# Antibody Fv variants against a glutaredoxin-like domain

The target is a glutaredoxin-like domain from Pseudomonadota: MMKVDPAIDLVVYGREACHLCEQMVQALKQHQSRLSFDFQVIDIDTDSQLVSRYNDKVPVLMSLSGQKEICRYYLDTSALDDYLASFR

The starting Fv, with its heavy chain (HC) and light chain (LC) each numbered sequentially, is: VH: QVQLQESGPGLVKPSETLSLTCTVSGGSISKRKFLWGWIRQPPGKGLEWIGSISYSGSTNYNPSLKSRVTISVDTSKNQFSLKMNSMTAADTAVYYCARFINPDLRVTGSSGQYMVHYWGQGTLVTVSS VL: QSALTQPPSVSGAPGQRVAISCTGSSANIGAGNYVHWYQQLPRTAPKLLIYGNVFRPSGVPDRFSGSQSGTSASLVITGLQPEDEADYFCQSWDSSLSGVVFGTGTKVTVL

All structures and effects described here come from a structural model, so they are predictions that no measurement has verified.

1. For the HC N102Y/LC F55V mutant, predicted affinity declines sharply. In the reference, initially the starting design, LC F55 in CDR-L2 rests on target V11, Y13, Q40, I42 and L64, a largely hydrophobic patch. HC N102 in CDR-H3 only grazes target T46. The mutant has no reliable pose. Valine may be too short to cover the patch, or tyrosine too bulky for the loop.

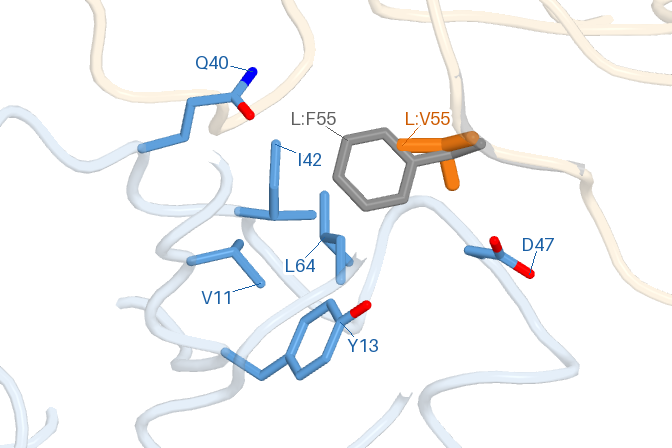
LC F55V, overlaid on the reference pose near target V11, Y13, I42 and L64, with the old side chain gray, the new one orange and target residues blue. Throughout, dashed lines are the polar contacts of just the one model drawn; some don't hold up in repeat predictions, and the text doesn't count them.

2. When HC L105I/LC P57K is introduced into the reference, predicted binding is weakened. HC L105 lies against target G14, R15, E16 and V41 through D43, and forms a backbone hydrogen bond with V41. LC P57 merely brushes target D47 and Q49. The model cannot place the mutant with confidence. Isoleucine branches closer to the backbone than leucine and might disturb this close fit, although either change could be responsible.

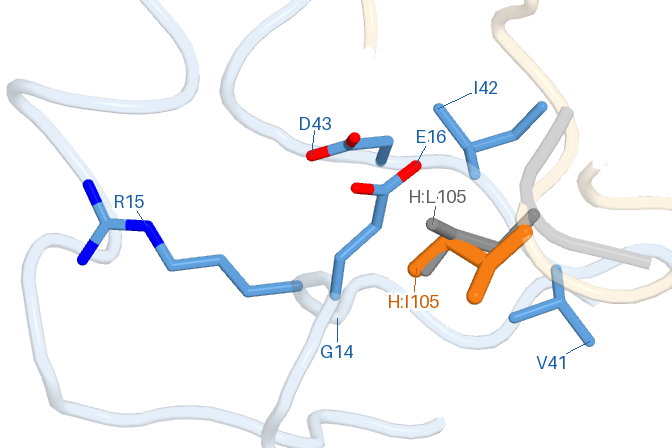
HC L105I beside target G14, R15, E16, V41, I42 and D43.

3. Against the target, HC V107T/LC F55I makes for a better predicted binder. HC 107 has no lasting contact as either residue. LC I55 keeps only target I42 from the patch that phenylalanine covered. Meanwhile, LC Y51 releases target D47, LC S58 hydrogen-bonds to it instead, and HC H117 bonds to the backbone of target T46. The smaller side chain may let the Fv settle differently, though neither change is tested alone. This mutant becomes the reference.

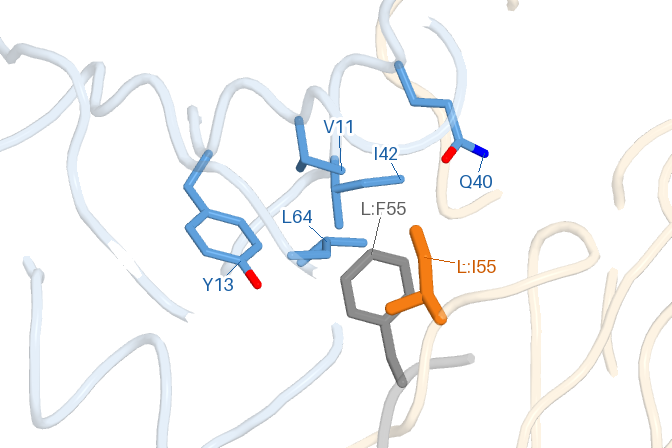
LC F55I with target V11, Y13, Q40, I42 and L64.

4. HC D104Q/H117A: a better binder, by prediction. HC D104 hardly reaches target V41, whereas the longer, neutral glutamine hydrogen-bonds to target Q40. Alanine gives up the contacts of HC H117 with target T46, and the pose shifts. HC R106 trades target F39 and V41 for a backbone hydrogen bond to E16, HC L105 leaves target I42, and LC I55 gains target V11 and L64. The new amide pairing and broader hydrophobic contact plausibly outweigh the losses. Both changes pass into the reference.

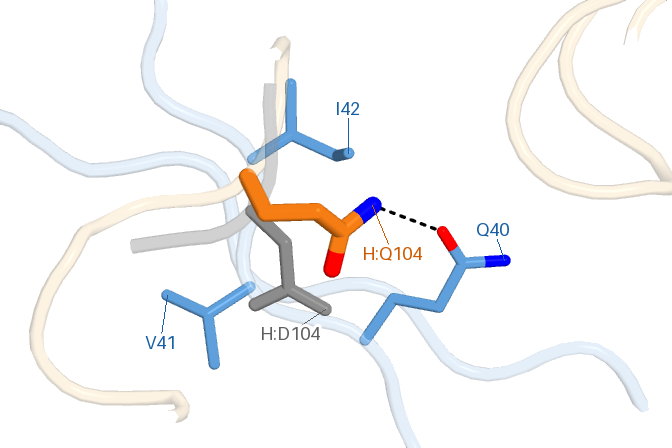
HC D104Q next to target Q40, V41 and I42.

5. With HC L105I/LC I55F, computed affinity falls steeply. In the reference, HC L105 sits against target R15, E16, V41 and D43, while LC I55 covers target V11, I42 and L64. No dependable pose emerges for the mutant. Isoleucine at HC 105 is again suspect, but the restored aromatic ring may also fit the shifted interface poorly.

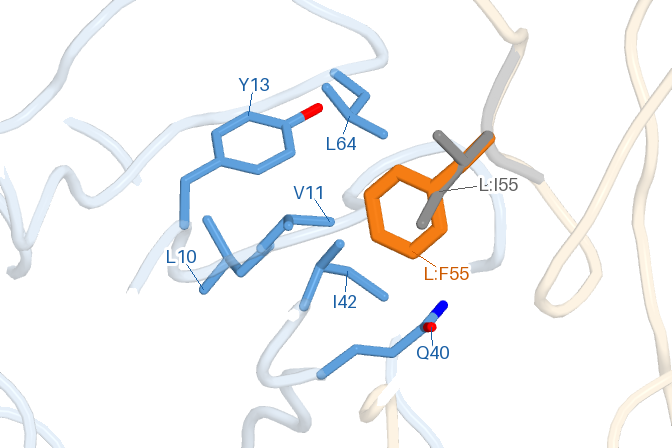
LC I55F, superimposed on the reference pose near target V11, Y13, I42 and L64.

6. Introducing HC Q104A/LC I55F greatly weakens predicted binding. Alanine cannot hydrogen-bond to target Q40 and only skims V41 and D43. LC F55 retains the isoleucine's partners and adds target Y13. LC Y51 returns from target I42 to D47, and LC S58 loses a hydrogen bond to target Q49. Extra aromatic contact apparently does not make up for the lost bonds and rearrangement.

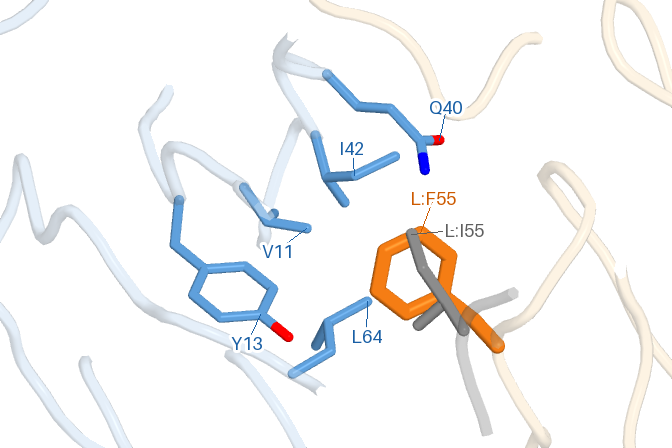
LC I55F among target V11, Y13, Q40, I42 and L64.

7. HC T107I/LC I55S is expected to make a much worse binder. HC T107 has no persistent target contact to lose, but LC I55 covers target V11, I42 and L64. The mutant's pose is uncertain. A small, polar serine would probably leave that hydrophobic patch poorly covered, though an effect of HC I107 on its loop cannot be excluded.

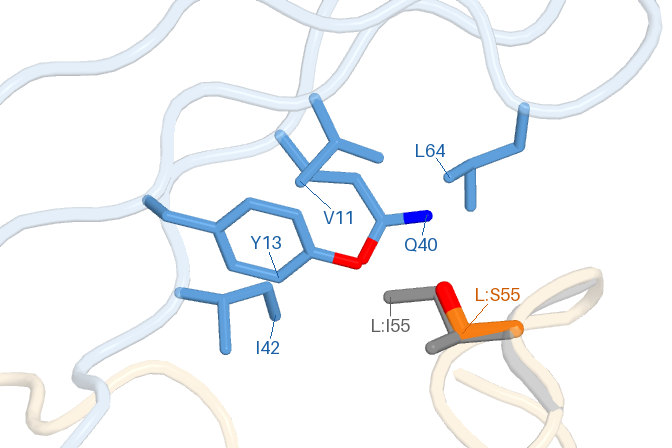
LC I55S, placed on the reference pose by target V11, I42 and L64.

8. HC I101E/L105I: a far worse binder in the model. HC I101 normally leans on target T46, and HC L105 holds the stretch around target V41. The mutant finds no convincing pose. Glutamate could bring an unwelcome negative charge near target D43 and D47, and the recurring L105I may contribute as well.

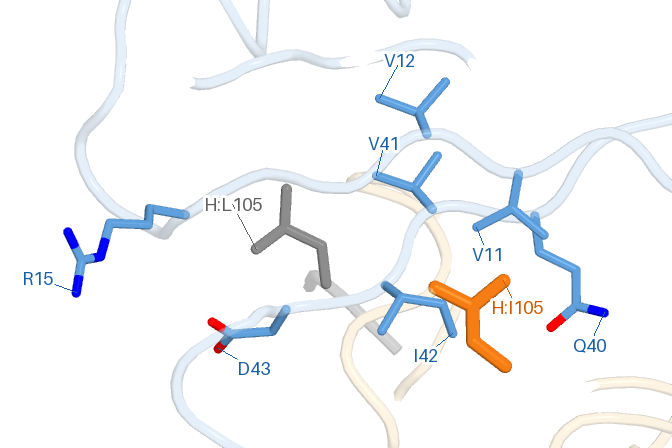
HC L105I, overlaid on the reference pose near target R15, V41, I42 and D43.

9. For the HC I101Y/LC Y51V mutant, predicted affinity drops heavily. In the reference, HC I101 contacts target T46 and the framework residue LC Y51 contacts target I42. The mutant cannot be positioned reliably. Tyrosine may crowd the first site, while valine may leave a gap at the second.

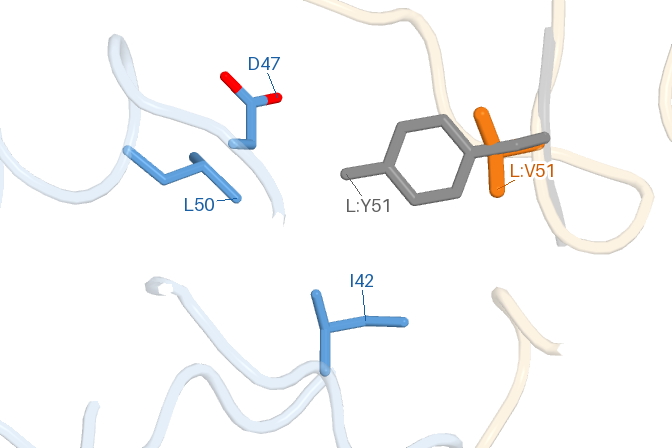
LC Y51V, shown on the reference pose with target I42, D47 and L50.

10. When HC G112H/LC P57K enters the reference, modelled binding is improved. HC 112 makes no stable target contact before or after, and LC 57 still only brushes target D47. LC Y51 loses its contact with target I42, and LC S58 its hydrogen bond to target Q49, so the contacts do not explain the gain. Lysine might complement the nearby negative charge, or histidine might restrain CDR-H3. The result also points to L105I as the likelier problem in mutant 2. Both changes are carried forward.

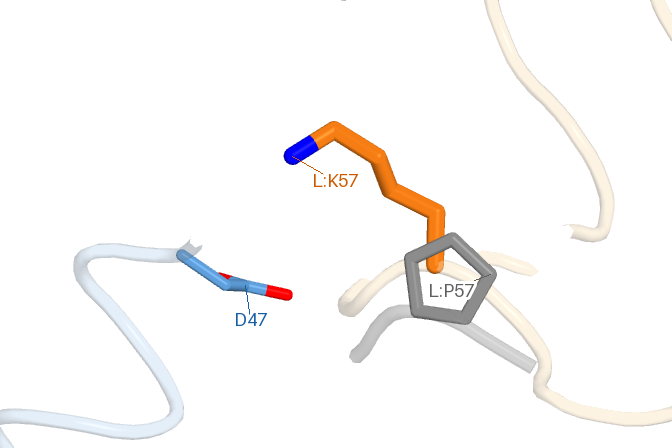
LC P57K near target D47.

11. HC P103N/T108V makes for a much poorer predicted binder. HC N103 preserves the proline's backbone hydrogen bond with target D43 and adds contact with I42 and T46. HC V108 keeps target V25 and adds V41. HC R106 also settles against target E16, and LC S58 regains its bond to target Q49. These gains do not account for the decline. One possibility is that proline's rigidity holds CDR-H3 in a useful shape.

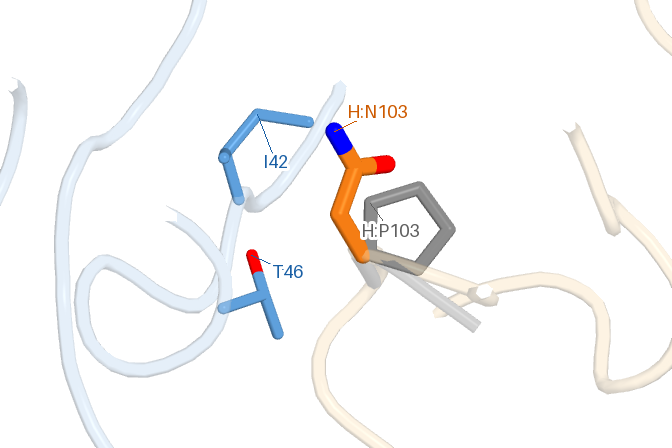
HC P103N beside target I42 and T46.

12. HC T107D/LC Y34L: a worse binder, as modelled. HC 107 exchanges a glancing contact with target E16 for one with K29. LC Y34 in CDR-L1 lies against target Q40, which leucine scarcely reaches, and HC Q104 loses its hydrogen bond to that same residue. HC T108 moves from target V25 to V41, and LC Y51 picks up target D47. The loosened hold on target Q40 is a plausible cause.

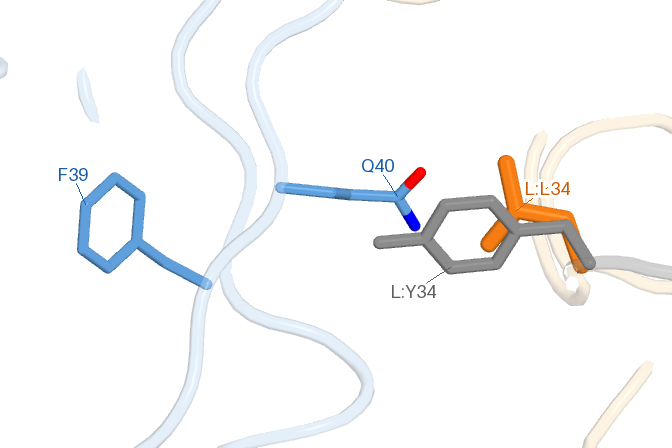
LC Y34L with target F39 and Q40.

13. For the LC Y34L/S58A mutant, the expected affinity declines. Alanine at LC 58 touches target Q49 as serine does. LC L34 again falls away from target Q40, and the HC Q104 hydrogen bond again disappears. Seeing this with a different partner change suggests that the tyrosine helps hold the two glutamines together.

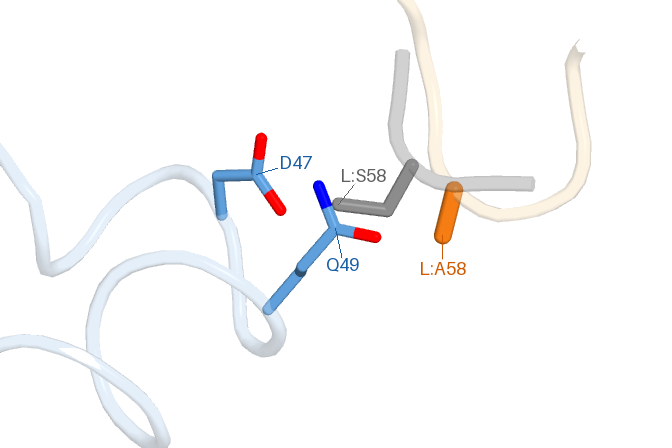
LC S58A next to target D47 and Q49.

14. When HC I29L/Q104F is introduced, predicted binding is weakened. HC 29 in CDR-H1 has no sustained target contact in either form. HC F104 rests on target Q40 and I42 but cannot supply the glutamine's hydrogen bond, and HC T108 slides from target V25 to V41. Together with mutant 6, this suggests that a polar partner suits target Q40 better than a nonpolar one.

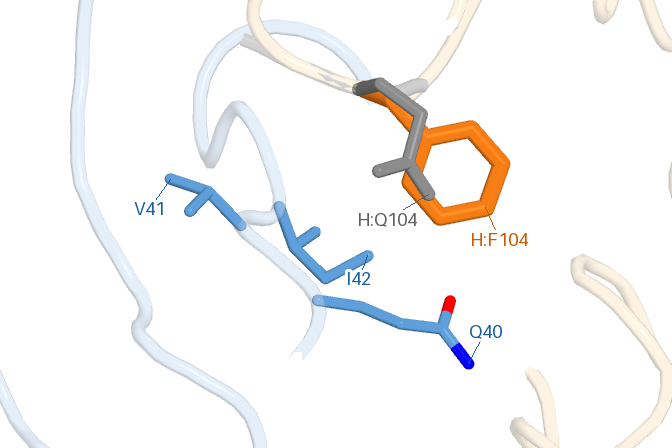
HC Q104F beside target Q40, V41 and I42.

15. Against the target, LC I55S/S58N is predicted to make a far worse binder. The changes replace the isoleucine on target V11, I42 and L64 and the serine against target Q49, and no trustworthy pose results. As in mutant 7, serine at LC 55 probably offers too little hydrophobic surface, though the larger asparagine may add to the loss.

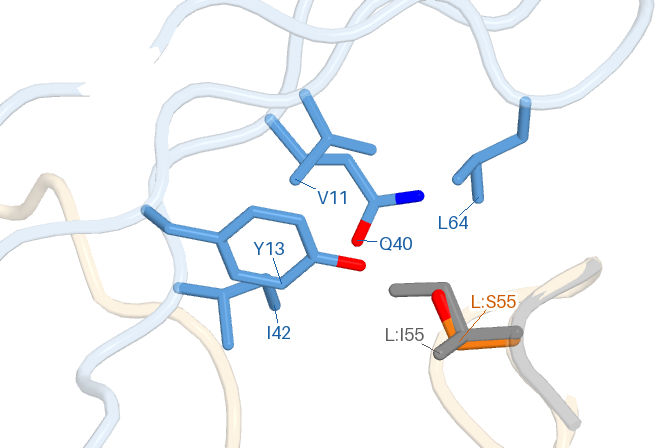
LC I55S, superimposed on the reference pose near target V11, I42 and L64.

The best design overall is mutant 10, which carries HC D104Q/V107T/G112H/H117A and LC F55I/P57K. It is predicted to bind far better than the starting Fv, with moderate confidence in its interface.

Its sequence is: VH: QVQLQESGPGLVKPSETLSLTCTVSGGSISKRKFLWGWIRQPPGKGLEWIGSISYSGSTNYNPSLKSRVTISVDTSKNQFSLKMNSMTAADTAVYYCARFINPQLRTTGSSHQYMVAYWGQGTLVTVSS VL: QSALTQPPSVSGAPGQRVAISCTGSSANIGAGNYVHWYQQLPRTAPKLLIYGNVIRKSGVPDRFSGSQSGTSASLVITGLQPEDEADYFCQSWDSSLSGVVFGTGTKVTVL

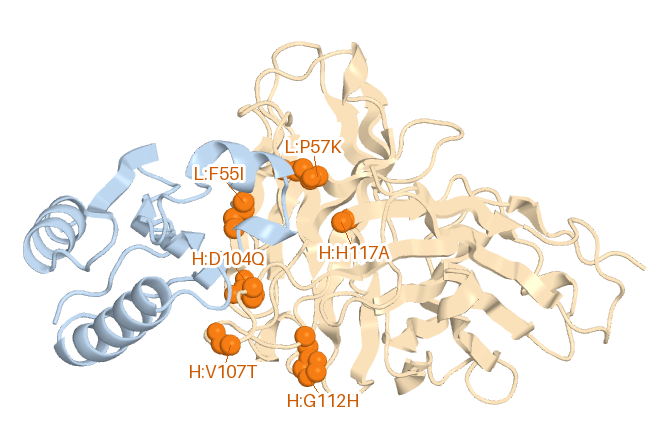
The final complex, with the target pale blue, the binder pale orange and side chains that differ from the start as orange spheres.

The predictions favor a binder whose CDR-H3 runs along the target's strand, with backbone hydrogen bonds from HC P103 to target D43 and from HC L105 to target V41. They favor keeping proline and leucine there, supported by HC I101 on target T46, HC T108 on target V25 and the backbone bond between HC R106 and target E16. Target Q40 appears to want a hydrogen-bonding side chain at HC 104, with the ring of LC Y34 alongside and a further bond from the LC G52 backbone. The patch of target V11, I42 and L64 is best served by a medium-sized hydrophobic residue, isoleucine, at LC 55, while a small residue at LC 58 meets target Q49.

The predictions argue against isoleucine at HC 105, glutamate or tyrosine at HC 101, nonpolar residues at HC 104, leucine at LC 34, and serine, valine or a return to phenylalanine at LC 55. Every change was made as part of a pair, so these preferences are inferences, strongest where the same pattern recurs with different partners.